Nanobody edits against a bacterial ferritin-like protein

An aspartate sits in the middle of this helical site, with a largely nonpolar patch beside it, glutamates on one flank, and an arginine and a lysine on the other. The target is a bacterial ferritin-like domain-containing protein, and the binder is a nanobody.

Target sequence: MNNSSLSLQDLFLDGLADIYYAENQLVRALPKMAKAANNEDLKKGFQSHLKETEGHVKKVEKIFGIFGEKAKAKKCHAIVGLLAEADEMASENKGETTLDAALIAAAQKVEHYEIGTYGTLHEWAILLENESAADLLQTILDEERAANDALTDLAKSGCNAAATEWAEDDHSDRLRSNKSNRGRCVRMST

Starting nanobody: QVQLVESGGGLVQSGDSLRLSCTASGRILEYLSVGWYRQAPGKRRELVADISTSGSAKYADSVKGRFTISRDNTKDTVYLQMNSLKPEDTAVYYCNARMPILDDNYWGKGTQVTVSS

Backbone model:
Amino acid sequence: MNNSSLSLQDLFLDGLADIYYAENQLVRALPKMAKAANNEDLKKGFQSHLKETEGHVKKVEKIFGIFGEKAKAKKCHAIVGLLAEADEMASENKGETTLDAALIAAAQKVEHYEIGTYGTLHEWAILLENESAADLLQTILDEERAANDALTDLAKSGCNAAATEWAEDDHSDRLRSNKSNRGRCVRMST
Amino acid sequence: QVQLVESGGGLVQSGDSLRLSCTASGRILEYLSVGWYRQAPGKRRELVADISTSGSAKYADSVKGRFTISRDNTKDTVYLQMNSLKPEDTAVYYCNARMPILDDNYWGKGTQVTVSS
């Protein structure tokens, strides 16, 4: 039957197709982010989140099945834009002390997009009275919140502070024209 | 699957101008860094100009001041304006679009530019 109006279920399934696309793009991006990162805990964080993200793809496919639909991807312009910005930040900061801070910033933009999206889908699943879909969406949402919290912890534990070293040492490099003093030039401030 | 199509090549005289266009299926170029490369017979393919997603442009020294790369995201198109063409600009020109974070790297089939003296 043709329907000229959009139901809440139509909106939900459209949003699900959008985030399905986004999760698949993140599966492709996370290995590259892990490879680019300098800090070992940040690398491990991206690798661990890759496994979670692969799980999210499967859970989203299961939600489509709960609604009697085949999983379908719809191009998510938001994720493509966020990843294009991430790519540009990584390229611009390559070889700089700012790289890990830039990667965390880009990753947290993605996590907040996902938290907002999954929070919305979760509320719509509740309104559609679909407890099975709501439970799966809550599980994904909790994992995205935890991933964002882990990124905040990494930023505060040193990745952002490392990015300030060149700004604080810029003047001193001009005073050491004769010898390399790597220990003094890369010394972390307290 | 992304398909890149170059257009605007041809035969021109030294001193003339040409404008090359690169378009993509799927309206995706606005999210990709795009470069123009060229390859003359018997030579390696070389970067001519590159434009980031934010519009920042870079040029090979051999074309600075003569060539301009630009993008029109409303048309999903990247242009190479080639002014003051010289015989040494004769080559097949290729469009390359990429987003390394996704391991996306696409090449067009090329368009011939021939500059007679």
């Amino acid at each position: 039957m043709n329907n000229s109006s959009l139901s809440l279920q139509d909106l939900f399934l459209d949003g699900l197709a959008d985030i399905y696309y986004a999760e698949n793009q993140l599966v492709r991006a996370l290995p590259k982010m892990a490879k680019a990162a300098n800090n070992e805990d940040l690398k491990k964080g991206f690798q661990s989140h890759l496994k979670e993200t692969e799980g999210h793809v499967k859970k989203v496919e299961k939600i489509f099945g709960i609604f009697g639909e085949k999983a379908k991807a719809k191009k998510c312009h938001a994720i493509v834009g966020l990843l294009a910005e991430a790519d540009e930040m990584a390229s611009e900061n390559k070889g700089e002390t700012t790289l890990d801070a830039a990667l965390i910033a880009a990753a947290q933009k993605v996590e907040h997009y996902e938290i907002g999206t999954y929070g919305t889908l979760h509320e719509w699943a509740i309104l559609l009275e679909n407890e099975s879909a709501a439970d799966l969406l809550q599980t994904i949402l909790d994992e995205e919140r935890a991933a964002n919290d882990a990124l905040t912890d990494l930023a505060k534990s040193g990745c952002n502070a490392a990015a300030t070293e060149w700004a604080e040492d810029d003047h001193s490099d001009r005073l050491r024209s004769n010898k390399s003093n790597r220990g003094r030039c890369v010394r972390m401030s307290t | 699957q992304v398909q890149l199509v170059e257009s605007g090549g041809g035969l021109v005289q030294s001193g003339d101008s040409l404008r090359l266009s690169c378009t993509a299926s799927g309206r995706i170029l606005e999210y990709l860094s795009v470069g123009w490369y060229r390859q003359a017979p018997g030579k390696r393919r070389e970067l001519v100009a590159d434009i980031s997603t934010s519009g920042s442009a870079k040029y090979a020294d051999s074309v600075k001041g003569r060539f301009t790369i630009s993008r029109d995201n409303t048309k999903d198109t990247v242009y190479l304006q080639m002014n003051s063409l010289k015989p040494e600009d004769t080559a097949v020109y290729y469009c390359n679009a990429r987003m390394p974070i996704l391991d996306d790297n696409y090449w067009g089939k090329g368009t011939q530019v021939t500059v007679s003296s």

The structures and binding effects described here are a prediction model's estimates, presumably sensible but never measured. Numbering runs sequentially along each chain, with no antibody scheme. Every edit is to the binder, and the parent is the best design so far.

Trial 1. R27Y+P100I+L102P+D104N alters CDR1 and CDR3. R27 grazes target K75, and P100 grazes K32 and D87. L102 lies against target Q25, R28, A29 and L83, its backbone hydrogen-bonded to R28, while D104 forms a salt bridge with R28. The variant scores below the parent and cannot be placed reliably. Moving the proline may distort CDR3, though no edit is isolated.

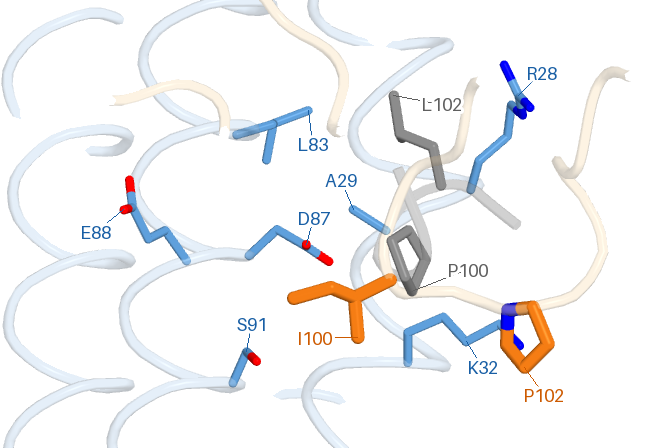
L102P and P100I, overlaid on the parent's pose near target R28, K32 and D87, with old side chains gray, new ones orange and target residues blue. Only one of the repeated predictions is pictured each time, with dashes for its possible hydrogen bonds; only those that persist from model to model count as bonds in the text.

Trial 2. I28L+Y31S+S54D+L102F changes L102 along with I28, which brushes target K75, Y31, which covers V80 and G81, and S54, which hydrogen-bonds to E88. The calculation disfavors it, and its pose is uncertain. Lost aromatic cover or an aspartate repelling target E88 could be responsible.

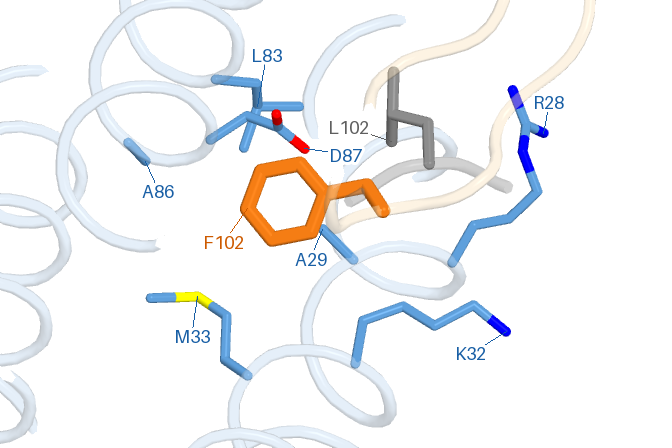
L102F near target R28, A29 and L83.

Trial 3. Y31S+T53S+L102M+D104G replaces Y31 and both partners of target R28, plus CDR2's T53, which hydrogen-bonds to target E88. It underperforms in silico, with no dependable binding mode. Three side chains shrink at once, perhaps leaving too little contact surface.

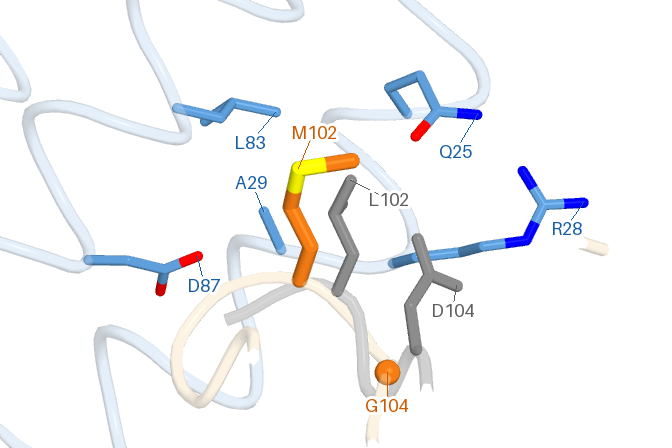
L102M and D104G near target Q25, R28 and L83.

Trial 4. S54H+I101R swaps the serine bonded to target E88 and a CDR3 isoleucine that nestles among target A29, M33, A86 and D87, its backbone bonded to D87. The pair scores below the parent, without a convincing pose. Arginine plausibly fits that mostly nonpolar recess badly, though histidine may also crowd E88.

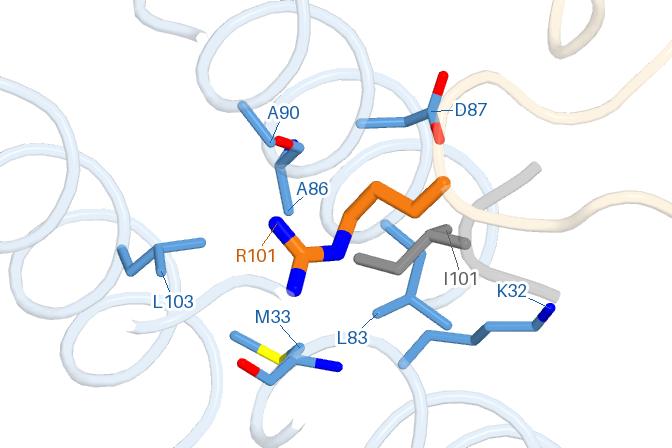
I101R, overlaid on the parent's pose near target M33, A86 and D87.

Trial 5. R27K+I101Y+L102F+D104N changes the peripheral R27, both CDR3 residues against target A29, and the aspartate paired with target R28. This combination is disfavored, and the model cannot settle on a placement. Adjacent aromatic rings may be too bulky here.

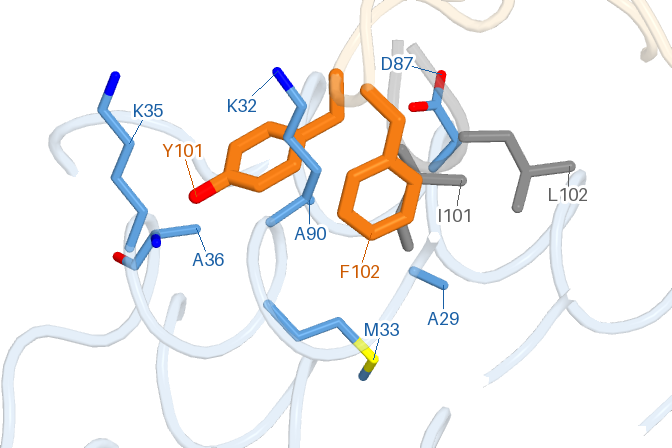
I101Y and L102F, overlaid on the parent's pose near target A29, K32 and M33.

Trial 6. Y31L+S54A replaces the ring over target V80 and G81 and the hydroxyl bonded to E88. It underperforms in silico and again docks ambiguously. Either loss could matter: glycine leaves a flat spot suited to a ring, and alanine's side chain cannot hydrogen-bond.

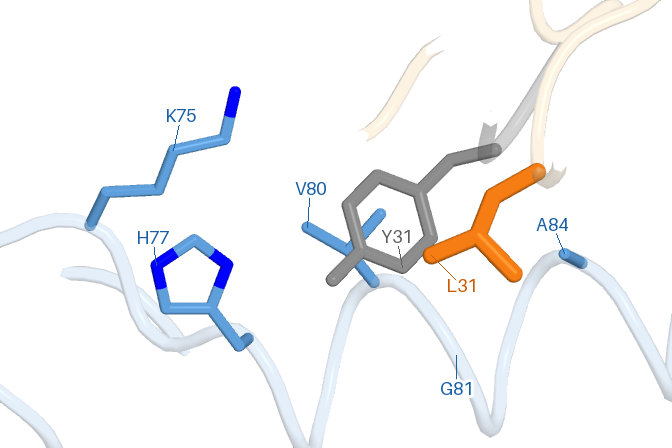
Y31L near target H77, V80 and G81.

Trial 7. R27K alone changes the CDR1 arginine that skims target K75. It scores level with the parent, which is retained. Lysine keeps the same charge and marginal contact, so this swap probably contributed little to trial 5's result.

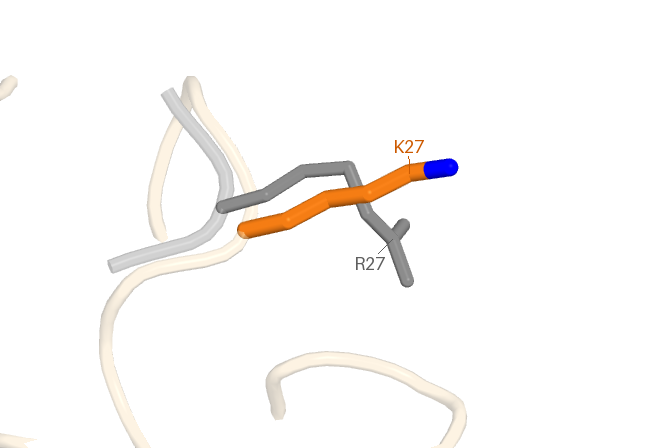
R27K, with no target residue close enough to draw.

Trial 8. T53Q lengthens the CDR2 residue hydrogen-bonded to target E88. The calculation favors it, and it becomes the parent. Q53 now hydrogen-bonds to target D87 while resting against E88. Binder S52 gains a hydrogen bond to E88, S54 adds one through its backbone, and Y31 reaches target A84. The longer amide apparently spans both acids and lets its neighbors settle closer.

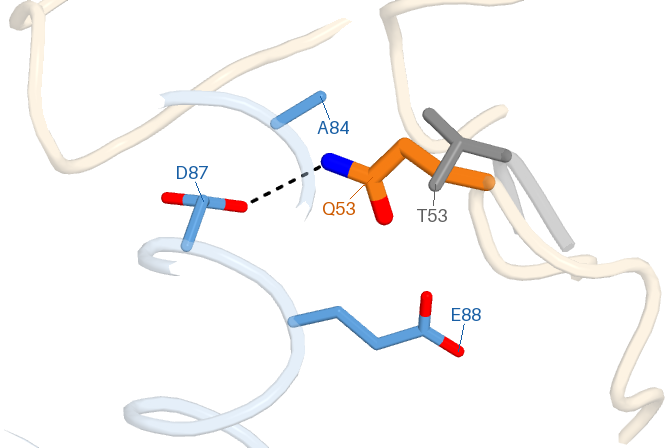
T53Q near target A84, D87 and E88.

Trial 9. S33A+S56R changes serines in CDR1 and CDR2, neither in steady contact with the target. The pair outperforms the parent in silico and is carried forward. A33 still makes no lasting contact, whereas R56 lies along target E92 and forms a salt bridge with it. That charge pair is the likelier explanation, although neither edit is tested alone.

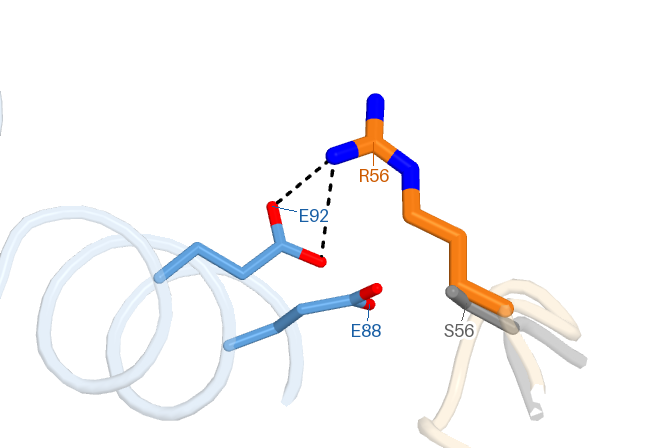
S56R near target E88 and E92.

Trial 10. M99N replaces the CDR3 methionine lying across target L83, A84 and D87. It scores below the parent. N99 touches only D87. Binder I101 gains target A29 but loses A86 and its backbone bond to D87, and L102 loses A29. Methionine's long nonpolar chain seems both to cover the helix and to position the loop.

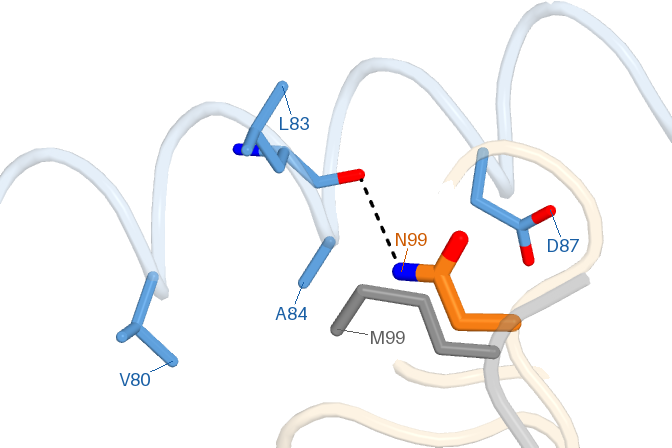
M99N near target L83, A84 and D87.

Trial 11. S54I replaces a serine that now bonds to target E88 through both side chain and backbone. The calculation strongly disfavors it. I54 still touches E88, but both hydrogen bonds disappear. A branched hydrocarbon against a carboxylate is presumably a poor exchange for a small donor.

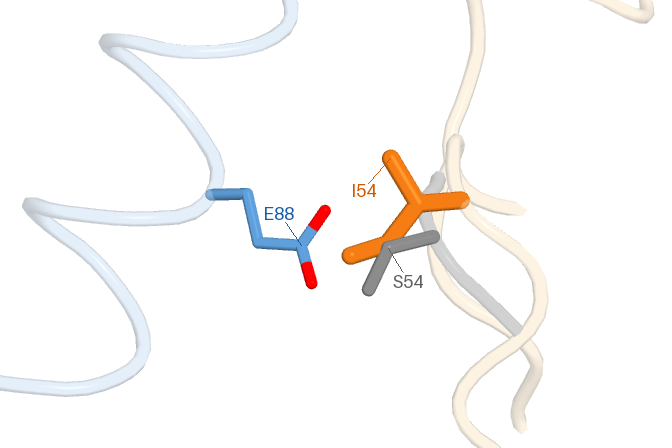
S54I beside target E88.

Trial 12. S54I+M99S combines that substitution with shortening the methionine over target L83, A84 and D87. The variant scores far below the parent and has no trustworthy pose. S54I is already costly alone, so the share due to M99S is unclear.

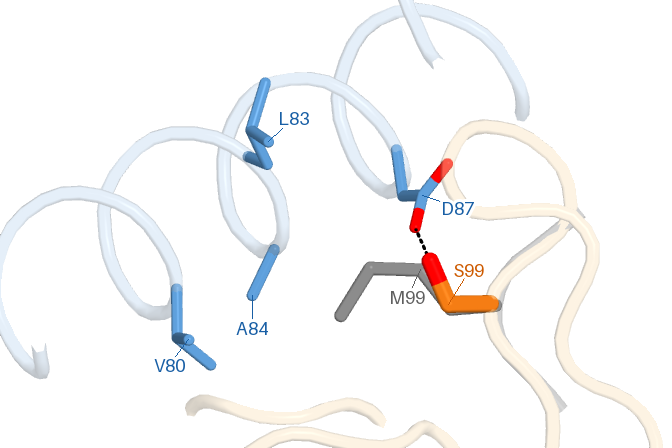
M99S near target L83, A84 and D87.

Trial 13. S54G+P100S+I101Q+L102A removes the hydroxyl at target E88, the proline near K32 and D87, and the aliphatic pair contacting M33, A86, A29 and L83. It underperforms badly in silico, leaving the placement unresolved. Reduced nonpolar burial and looser loops are both plausible causes.

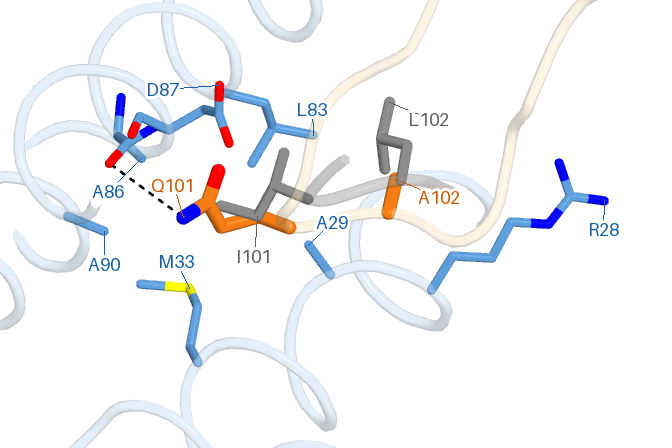
I101Q and L102A near target A29, M33 and A86.

Trial 14. R56Y+D103E changes two salt-bridging residues, CDR2's R56 at target E92 and CDR3's D103 at target K32. The pair is disfavored by the calculation. E103 preserves the K32 bridge, while Y56 makes no steady contact, pointing to the lost E92 pairing as the probable cost.

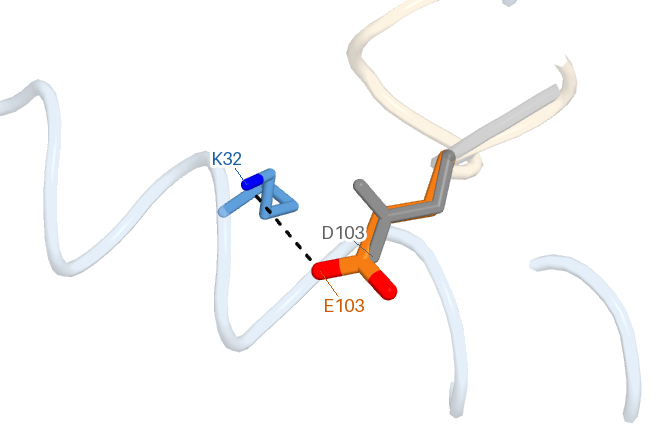
D103E beside target K32.

Trial 15. E30R+Q53I+R56S+P100E alters E30, which has no steady target contact, Q53 at target D87 and E88, R56 at E92, and P100 near K32 and D87. It scores below the parent. I53 touches target A84 and E88 without bonding to D87, and neither R30 nor S56 engages. E100 gains a backbone bond to D87, I101 gains target A29, and D103 sits less closely against K32. The CDR2 losses probably outweigh the gains.

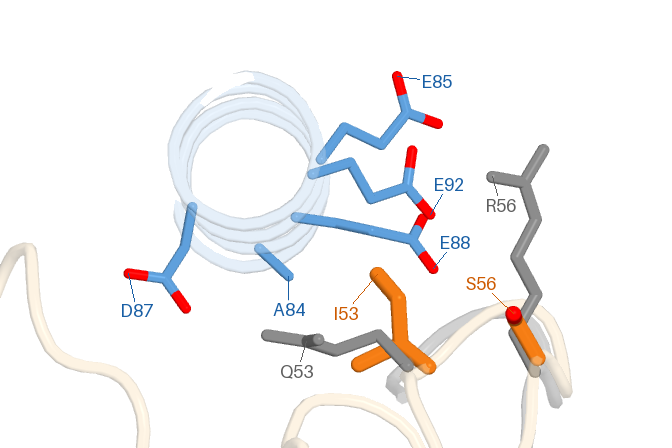
Q53I and R56S near target D87, E88 and E92.

Trial 16. A33R+Q53T+R56S+P100E changes the noncontacting A33, restores the starting residues where Q53 and R56 meet target D87, E88 and E92, and again replaces P100. This set underperforms in silico. R33 only brushes target E88 and S91, T53 bonds to E88 instead of D87, S56 loses E92, and binder S52 sits less snugly against E88. E100's backbone bond to D87 recurs, apparently without compensating.

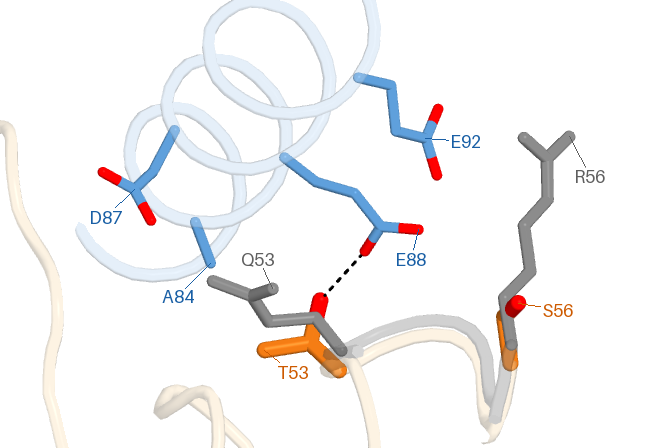
Q53T and R56S near target D87, E88 and E92.

Trial 17. I101R+D104E changes the isoleucine against target M33, A86 and D87 and the aspartate bridging to R28. It scores far below the parent and yields no credible pose. D104E keeps its charge, so I101R, shared with trial 4, is the stronger suspect.

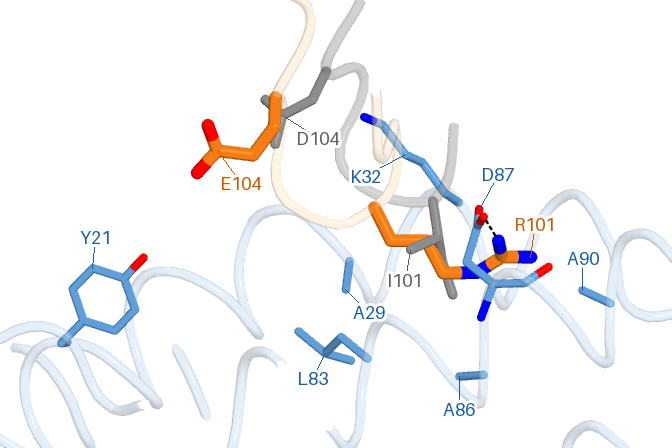
I101R and D104E near target K32, A86 and D87.

Trial 18. G26E+P100K+L102I+D104L changes CDR1's noncontacting G26, the proline skimming target K32 and D87, the leucine against Q25, R28, A29 and L83, and the aspartate paired with R28. The calculation favors the set, which is kept. K100 bonds to target D87 through its backbone, as E100 did. I102 retains A29 and R28, including the backbone bond, but gives up Q25 and L83. L104 only grazes R28, and E26 makes no steady contact. Replacing proline with a positive residue near D87 may help, but the contacts do not fully explain the gain.

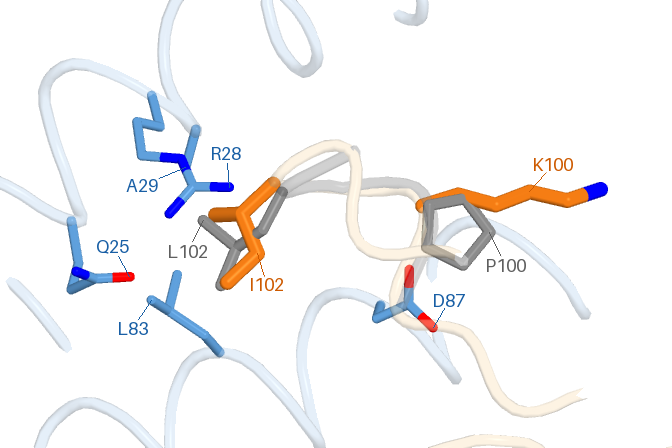
L102I and P100K near target R28, A29 and D87.

The best design overall is that of trial 18, carrying G26E+S33A+T53Q+S56R+P100K+L102I+D104L. It scores far above the start, with a confidently predicted interface.

Final nanobody: QVQLVESGGGLVQSGDSLRLSCTASERILEYLAVGWYRQAPGKRRELVADISQSGRAKYADSVKGRFTISRDNTKDTVYLQMNSLKPEDTAVYYCNARMKIIDLNYWGKGTQVTVSS

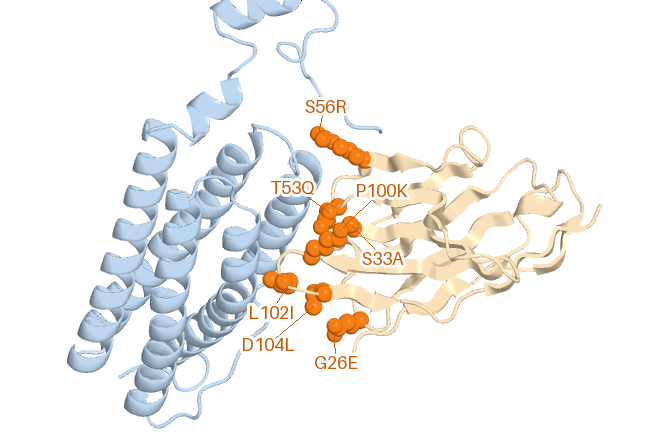
The final complex, with the target pale blue, the binder pale orange and side chains that differ from the start as orange spheres.

The predictions favor a binder that meets the target's acids with donors and a positive charge. Binder Q53 reaches target D87, small hydroxyls at S52 and S54 hold E88, and R56 pairs with E92. The backbones of binder positions 100 and 101 also bond to D87, the former appearing with lysine or glutamate in place of proline.

On the nonpolar surface, the favored designs keep binder Y31 over target V80, G81 and A84, M99 across L83 and A84, and I101 against M33 and A86. Leucine or isoleucine at binder position 102 meets target R28 and A29. Binder D103 pairs with target K32, whereas the salt bridge from position 104 to R28 appears dispensable, at least alongside the other final edits.

The clearest things to avoid, by these predictions, are a branched hydrophobe at binder position 54 and a short polar residue at 99. Combinations that replace Y31, I101 or R56 are also consistently disfavored, though none of those replacements is tested alone.